The target is an aldo/keto reductase from Lactobacillaceae.

Target sequence: MALEHAEVGNAINKSGIKREDIFLTTKAQTSGYRETKKGIDESLIRAQQDYFDLMIIHWPMSDSLGTYQALEEAYQAGKLRSIGLSNFNHDQVNEIMNNFDTKPVVDQIETSVFKQQKKMHKYLIENNIVHESWSPLGEG

Starting antibody Fv, numbered sequentially along each chain: VH: EVQLVESGGGLVQPGGSLRLSCAASEFTFSKYRMSWVRQAPGKGLEWVSVIKALGVTKYADSVKGRFTISRDNSKNTLYLQMNSLRAEDTGVYYCARELLHYFDYWGQGTLVTVSS VL: DIQMTQSPSSLSASVGDRVTITCQASQDIIGDLNWYQQKPGKAPKLLIFDANKLHTGVPSRFSASGSGTDFTFTISSLQPEDIATYYCHQNRHPPWTFGQGTRLEIK

This is the structural model for those sequences.
């Protein structure tokens, strides 16, 4: 994961594309507040970026509230532009929404993001910035 | 059907205090975000404060430091402690339940009048 | 803070007319916009959430659309009981803010 972020950062810097024209997606690799807060900062440093456009919590883990708290703080600080939830059921999503202010993107996250950003996604693939079998900055 | 009943409004002098209550029924109160929204006479709606299911709070800048939102889940009751009241705090105060961050049910409101 | 600007501020129409109210956000709120109806002397009531979804029990003559910064609320055939003030509301970025309201009257 850390090497993948660095490789993506280098590709973006070589691309000549303005950062605001790039949609960077990644996944939270940690669970719980402290580890996720640290992990977000480390990921940004290795990717050589000030922010990610989307960070996804891929599965509900033992401390999803702590994980989401770290992501929301990062969102409020401008380090994330959006937060995604994948593989959360209705009750799990509701628990998140009832405890936090930042509304997550749920259901078909990768499809929805790619549909809205398909021109940029195609550009990133064609220029070897991301692999065709992946989501941007994440795993496919 | 969800029911929210506010009480505790009244006439108070500037600098005074009031405590509003909102009695909730017909839903699992402890699982929901709850907000206060106010409306000055003849004016629009203004969000005042929210308390989340696990007790974290947030306030509009206009009331921060003067108002305290709280909840007692054992009594299904939402509170708003209003201190250092000003004339511009005059209005109807609504208790509102949040579903997915919109206000799906509202109480009928309680009037707060801040006047010399 | 996101400013929500409704147009018009007031509106007079006849029973059966198609009524349209617009709401503009000062920043992109994607689709996090809701519409409330407040009849005279009553509490507000949710009509529409997530830009275009009708709340339970809301008559089908009410509809809404839009995304980003520009949103529209429509009553397809105005009824006498629709006399109210209508508010848009964004729930994307705290503090959560309302439009100034549109007062609707019957001619």
């Amino acid at each position: 994961m850390a090497l993948e972020h660095a490789e993506v950062g280098n590709a973006i810097n070589k691309s000549g594309i303005k950062r605001e024209d790039i949609f960077l997606t990644t996944k939270a690799q940690t669970s719980g507040y402290r580890e996720t807060k640290k992990g977000i900062d480390e990921s940004l440093i290795r990717a050589q970026q000030d922010y990610f456009d989307l960070m996804i919590i891929h599965w509900p883990m033992s401390d999803s509230l702590g994980t989401y708290q770290a992501l929301e703080e990062a969102y409020q600080a401008g380090k994330l532009r959006s937060i995604g939830l994948s593989n959360f059921n209705h009750d799990q999503v509701n628990e998140i929404m009832n405890n936090f202010d930042t509304k997550p993107v749920v259901d078909q996250i990768e499809t929805s993001v790619f549909k809205q950003q398909k021109k940029m996604h195609k550009y990133l693939i064609e220029n070897n910035i991301v692999h065709e079998s992946w989501s941007p900055l994440g795993e496919g | 059907e969800v029911q929210l009943v506010e009480s505790g409004g009244g006439l108070v002098q500037p600098g005074g205090s009031l405590r509003l209550s909102c009695a909730a029924s017909e839903f699992t109160f402890s699982k929901y975000r709850m907000s206060w929204v106010r409306q000055a006479p003849g004016k629009g709606l203004e969000w005042v404060s929210v308390i989340k299911a696990l007790g974290v709070t947030k306030y509009a800048d206009s009331v921060k430091g003067r108002f305290t939102i709280s909840r007692d889940n054992s009594k299904n009751t939402l509170y708003l402690q209003m201190n250092s009241l000003r004339a511009e705090d005059t209005g109807v105060y609504y208790c509102a339940r949040e579903l997915l961050h919109y206000f799906d049910y509202w109480g009928q409101g309680t009037l707060v009048t801040v006047s010399s | 803070d996101i400013q929500m600007t409704q147009s018009p501020s007031s509106l007079s129409a006849s029973v059966g007319d198609r009524v349209t109210i617009t709401c503009q956000a000062s920043q992109d709120i994607i689709g996090d916009l809701n519409w409330y109806q407040q009849k005279p002397g009553k509490a507000p009531k949710l009509l529409i959430f997530d830009a275009n979804k009708l709340h339970t029990g809301v008559p089908s003559r009410f509809s809404a659309s839009g995304s980003g910064t520009d949103f529209t609320f429509t009553i397809s055939s105005l009824q006498p009981e629709d006399i109210a003030t209508y508010y848009c509301h964004q729930n994307r970025h705290p503090p959560w803010t309302f439009g100034q309201g549109t007062r609707l009257e019957i001619k």

All structures and binding effects described here are predictions from computer models of the interface, not measurements.

The first design puts tyrosine in place of VL Asp50, a CDR-L2 residue that forms a salt bridge with the target's Lys103. This is expected to hurt binding, and the starting antibody remains the current lead. The model cannot place the variant on the target with confidence. A plausible reason is that tyrosine removes a negative charge beside the lysine and adds a bulky ring.

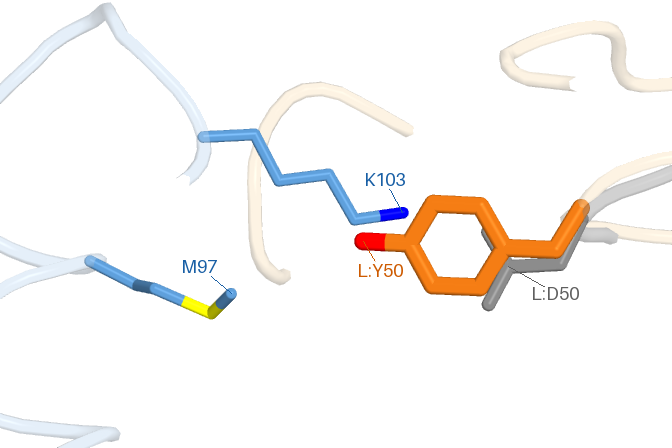
Tyrosine (orange) in place of VL Asp50 (gray), overlaid on the earlier pose, with the target's Met97 and Lys103 in blue. Here and below, any dashes link polar atoms that lie close in one sampled model; some don't hold up in repeat predictions, and the text doesn't count them.

In CDR-H1, VH Arg33 rests against the target's Asn98, hydrogen bonds to the backbone of Phe100 and pairs with Asp101. Tyrosine in its place is also expected to hurt, so the arginine stays. No reliable pose emerges. Arginine combines reach, positive charge and several hydrogen-bond donors, and a neutral ring probably cannot serve all these partners.

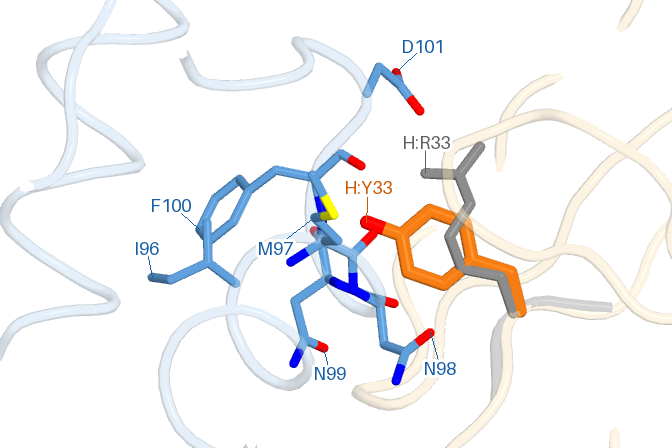
Tyrosine in place of VH Arg33, overlaid on the earlier pose, beside target residues Ile96 through Asp101.

Next comes histidine in place of VH Lys52, in CDR-H2, where the lysine lies against the target's Asn99 and Phe100 and forms a salt bridge with Asp101. The replacement is expected to help greatly, and this design becomes the current lead. Histidine keeps the packing, trades the salt bridge for a hydrogen bond to Asp101 and adds another to the backbone of Asn99. Nearby, the backbone of VH Arg33 gains a bond to the target's Asn98, while VH His101 loses one to the Asp101 backbone. A compact ring with two hydrogen-bonding nitrogens seems to fit here better than a flexible charged chain.

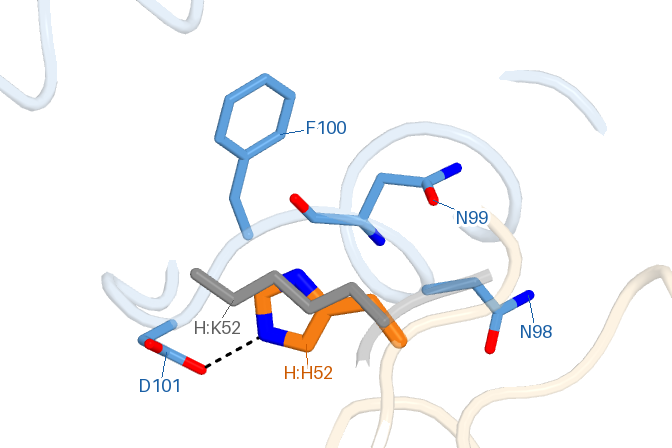
Histidine in place of VH Lys52, with the target's Asn98, Asn99, Phe100 and Asp101.

VH Lys58, also in CDR-H2, packs against the target's Asp101 and makes a salt bridge with it. Threonine in its place is expected to make little difference, and the current lead keeps its lysine. The threonine hydrogen bonds to the same aspartate, suggesting that a neutral polar partner suffices at this position.

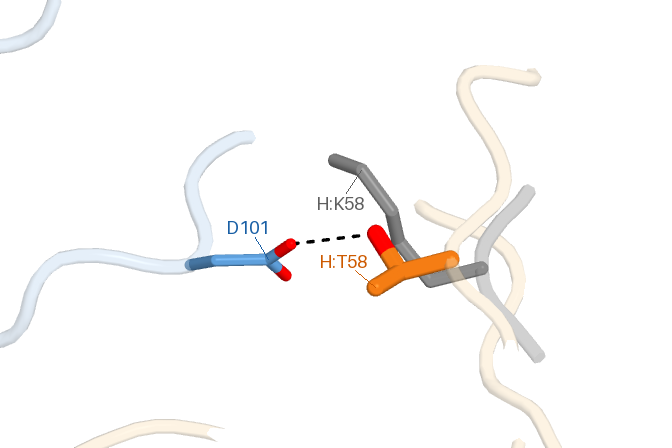
Threonine in place of VH Lys58, with the target's Asp101.

The following design has histidine in place of VH Leu54, a CDR-H2 residue that leans on the target's Asn99 and bonds to it through its own backbone. Expected to hurt, the replacement is dropped. Histidine preserves both interactions and even adds a hydrogen bond to Asn99, so the contacts do not explain the loss. An extra bond is no guarantee of a better design.

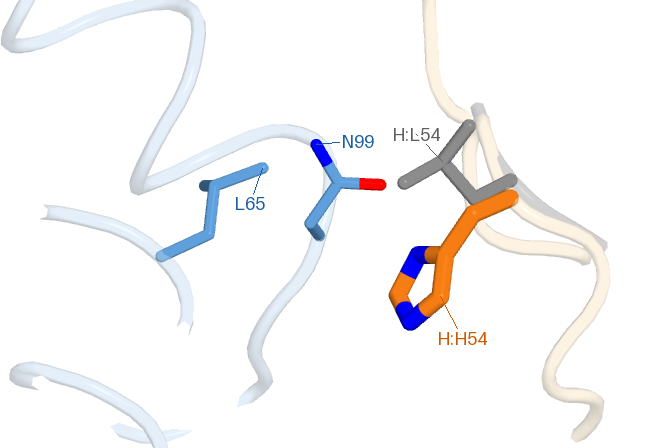
Histidine in place of VH Leu54, with the target's Leu65 and Asn99.

Two replacements now come together: lysine in place of VH Ala53 and glutamine in place of VL Asp32. The alanine, in CDR-H2, shares a backbone-to-backbone hydrogen bond with the target's Asn98, while the aspartate, in CDR-L1, packs against Lys103 and pairs with its charge. The combination is expected to hurt badly, and neither is kept. The model finds no convincing pose. Crowding near the target's Asn98 or the lost salt bridge could be responsible, but this design cannot separate them.

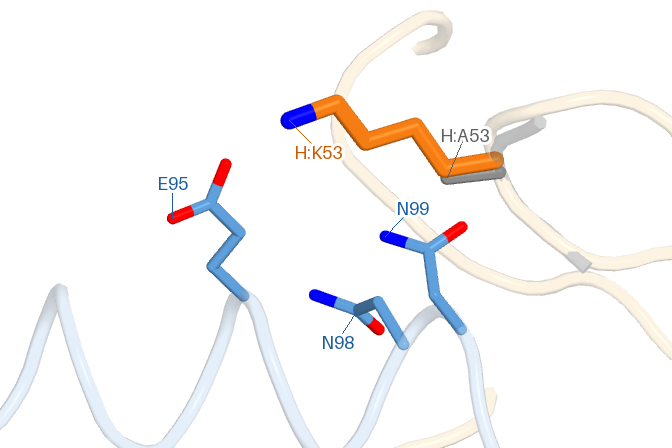
Lysine in place of VH Ala53, overlaid on the earlier pose, with the target's Glu95, Asn98 and Asn99.

Serine in place of VH His52 changes the residue that packs against the target's Asn99 and Phe100 and hydrogen bonds to Asp101 and the Asn99 backbone. It is expected to hurt a great deal, so histidine remains. The binding mode becomes uncertain. Serine is probably too short to fill the space that both lysine and histidine occupy, or to reach their polar partners.

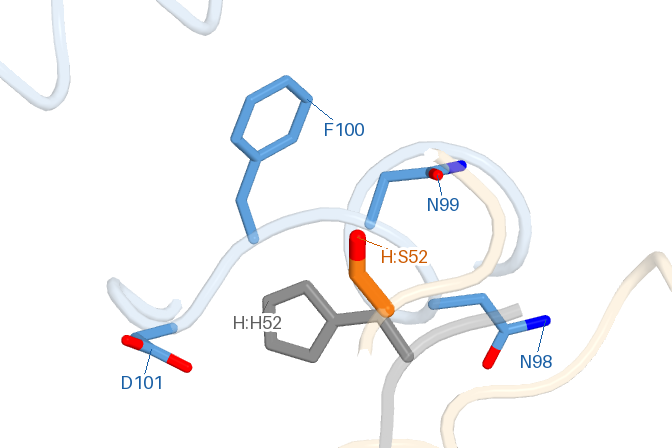
Serine in place of VH His52, with the target's Asn98, Asn99, Phe100 and Asp101.

In CDR-L3, VL Arg92 hydrogen bonds to the backbone of the target's Lys103. With serine in its place, the design is expected to suffer, and the current lead stands. Serine makes no lasting contact with the target, although VH His101 gains packing against Lys103. Arginine's length is likely what lets this position reach the target's loop.

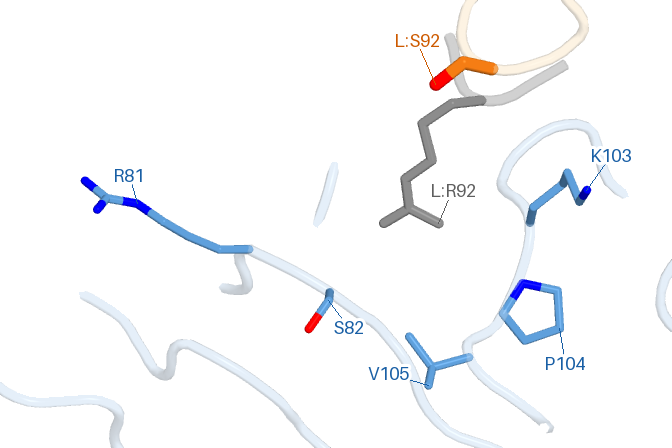
Serine in place of VL Arg92, with the target's Arg81, Ser82, Lys103, Pro104 and Val105.

Glutamine in place of VL Asp32 now appears alone, altering the residue that packs and forms a salt bridge with the target's Lys103. It is expected to hurt severely and is not retained. Again there is no trustworthy pose. Glutamine is polar but neutral and longer, so the aspartate's charge and fit probably matter. This replacement could account for the earlier double result by itself, which leaves the effect of lysine at VH position 53 unknown.

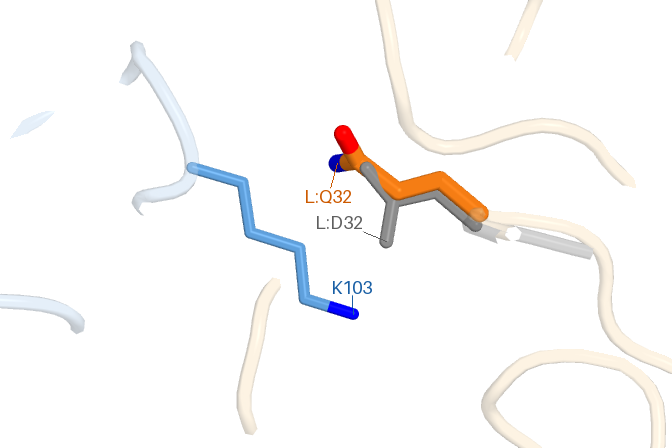
Glutamine in place of VL Asp32, overlaid on the earlier pose, with the target's Lys103.

Another design places tyrosine at VH Leu54, the residue that touches the target's Asn99 and bonds to it through its backbone. Tyrosine is expected to hurt considerably, and leucine stays. The model cannot settle on a pose. With histidine also unfavorable, the position seems to prefer an aliphatic side chain to a rigid ring, with the larger ring faring worse.

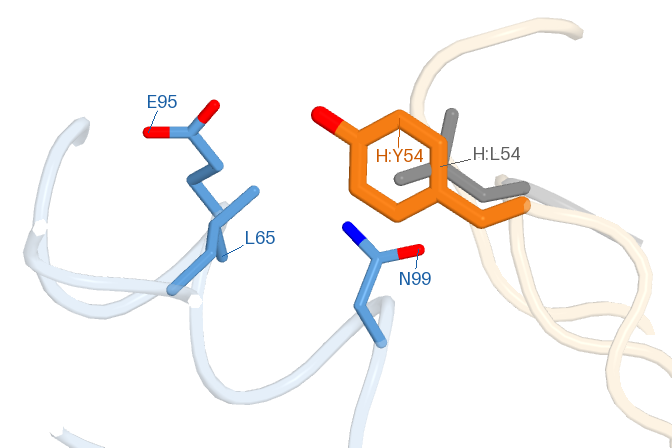
Tyrosine in place of VH Leu54, overlaid on the earlier pose, with the target's Leu65, Glu95 and Asn99.

Arginine in place of VH Lys58 is then combined with lysine in place of VH Leu100. The old lysine packs and pairs with the target's Asp101, and the leucine, in CDR-H3, rests on Met97. Together they are expected to help, and both enter the current lead. Arginine maintains the packing and salt bridge, while the new lysine still lies against Met97, presumably through its hydrocarbon stem. These unchanged contacts do not explain the gain, and neither replacement can be credited alone.

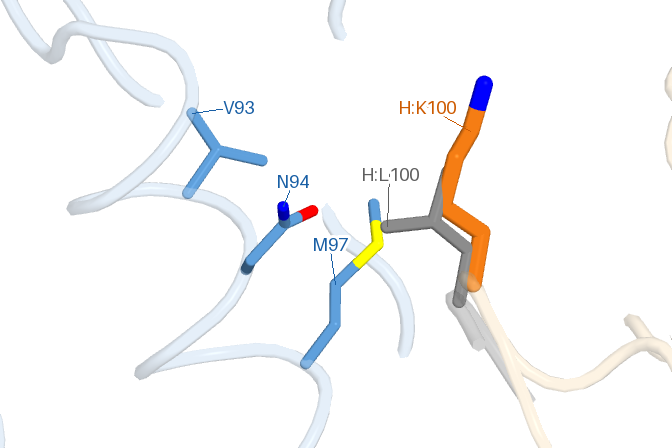
Lysine in place of VH Leu100, with the target's Val93, Asn94 and Met97.

VL Asn91, in CDR-L3, only grazes the target's Lys103. Aspartate in its place is expected to help, and it too is carried forward. The aspartate forms a salt bridge with Lys103, and the backbone of VH Lys100 gains a hydrogen bond to that same residue. Because asparagine and aspartate have nearly the same shape, the benefit most likely comes from adding a complementary charge without adding bulk.

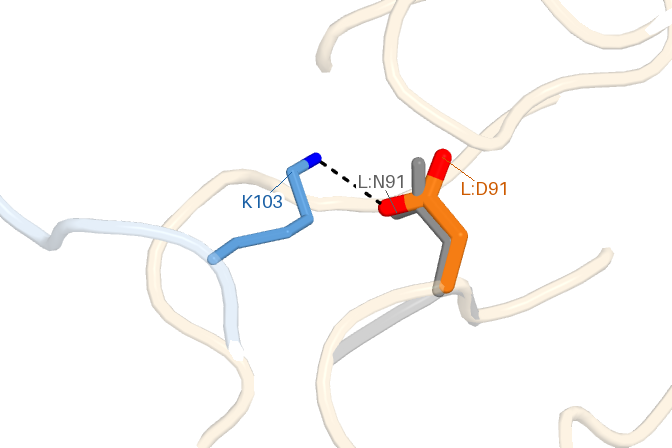
Aspartate in place of VL Asn91, with the target's Lys103.

Proline in place of VH Glu98 changes a CDR-H3 residue that makes only faint contact with the target's Asn98. This is expected to hurt heavily, and the current lead is unchanged. No dependable pose is found. So slight a contact hardly explains the loss. Proline restricts the backbone and lacks an amide hydrogen, so it may distort the loop that presents VH Lys100 and His101.

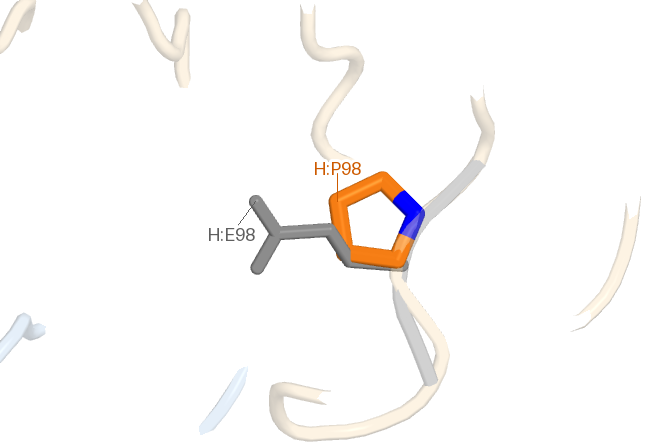
Proline in place of VH Glu98, overlaid on the earlier pose, with no target residue near enough to show.

Further along CDR-H3, VH His101 hydrogen bonds to the backbone of the target's Met97 and Phe100 and packs against Met97, Asp101 and Lys103. Leucine in its place is expected to leave binding about the same, and histidine is retained. Leucine loses the hydrogen bonds and the Met97 contact but still touches the target's Asp101 and Lys103, while VL Asp50 regains a salt bridge with Lys103. That bridge may offset the losses, or filling the space may be what matters most here.

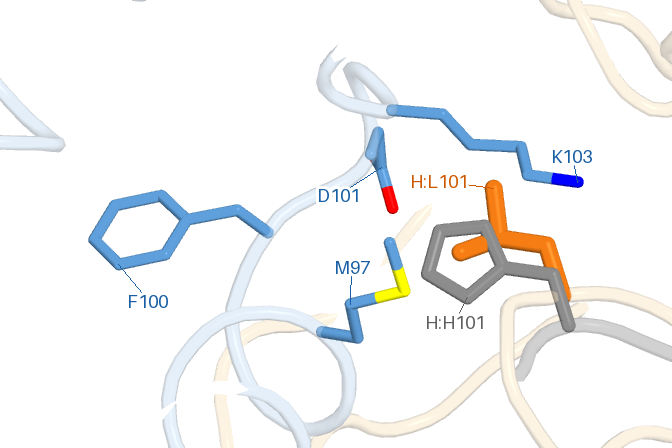
Leucine in place of VH His101, with the target's Met97, Phe100, Asp101 and Lys103.

Histidine in place of VH Ala53 tests the residue whose backbone bonds to the backbone of the target's Asn98. The replacement is expected to hurt greatly and is set aside. Histidine packs against Asn98, but the backbone bond disappears. VH Lys31 also loses its bond to the target's Asn98, VH His52 its packing on Asn99, and VH Leu54 its bond to Asn99, although VL His93 gains a hydrogen bond to Tyr75. The larger side chain probably pushes the VH loops away from the target.

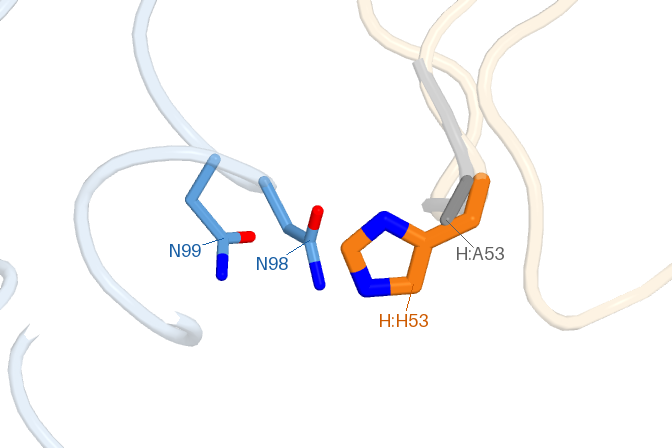
Histidine in place of VH Ala53, with the earlier binder overlaid on the new pose beside the target's Asn98 and Asn99.

The best design overall carries VH His52, VH Arg58, VH Lys100 and VL Asp91. It is predicted to bind far better than the starting antibody, with moderate confidence in the modelled interface.

Its sequence is: VH: EVQLVESGGGLVQPGGSLRLSCAASEFTFSKYRMSWVRQAPGKGLEWVSVIHALGVTRYADSVKGRFTISRDNSKNTLYLQMNSLRAEDTGVYYCARELKHYFDYWGQGTLVTVSS VL: DIQMTQSPSSLSASVGDRVTITCQASQDIIGDLNWYQQKPGKAPKLLIFDANKLHTGVPSRFSASGSGTDFTFTISSLQPEDIATYYCHQDRHPPWTFGQGTRLEIK

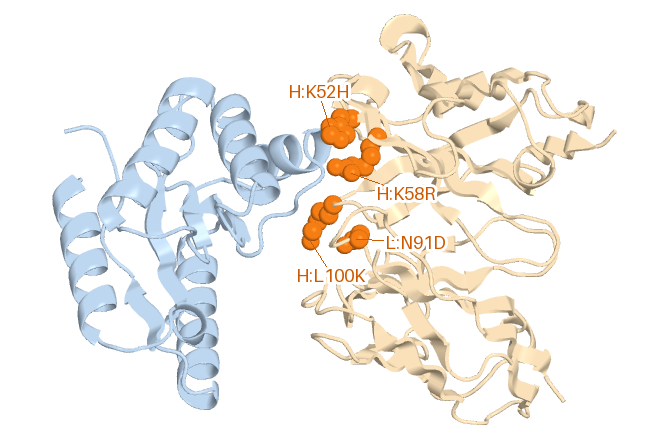
The final complex, with the target in pale blue, the binder in pale orange and the changed side chains as orange spheres.

The predictions favor a binder that grips the target's helical residues Met97 to Asn99 and the following loop through Lys103. Around the target's Asn98 and Asn99, they favor close backbone contact, with a small alanine at VH 53, an aliphatic leucine at VH 54 and a histidine at VH 52 that both packs and hydrogen bonds. The target's Asp101 suits positive or hydrogen-bonding partners, notably arginine at VH 33, while VH 58 is more tolerant. Its Lys103 suits aspartates at VL 32 and 91, and at VL 50 in the starting design, with the long VL Arg92 reaching its backbone. VH 100 and 101 supply packing near the target's Met97 and Lys103, and the latter accepts histidine or leucine. The models argue against removing negative charge around the target's Lys103, shortening VH 52 or VL 92 to serine, placing tyrosine at VH 33 or rings at VH 53 and 54, and introducing proline at VH 98.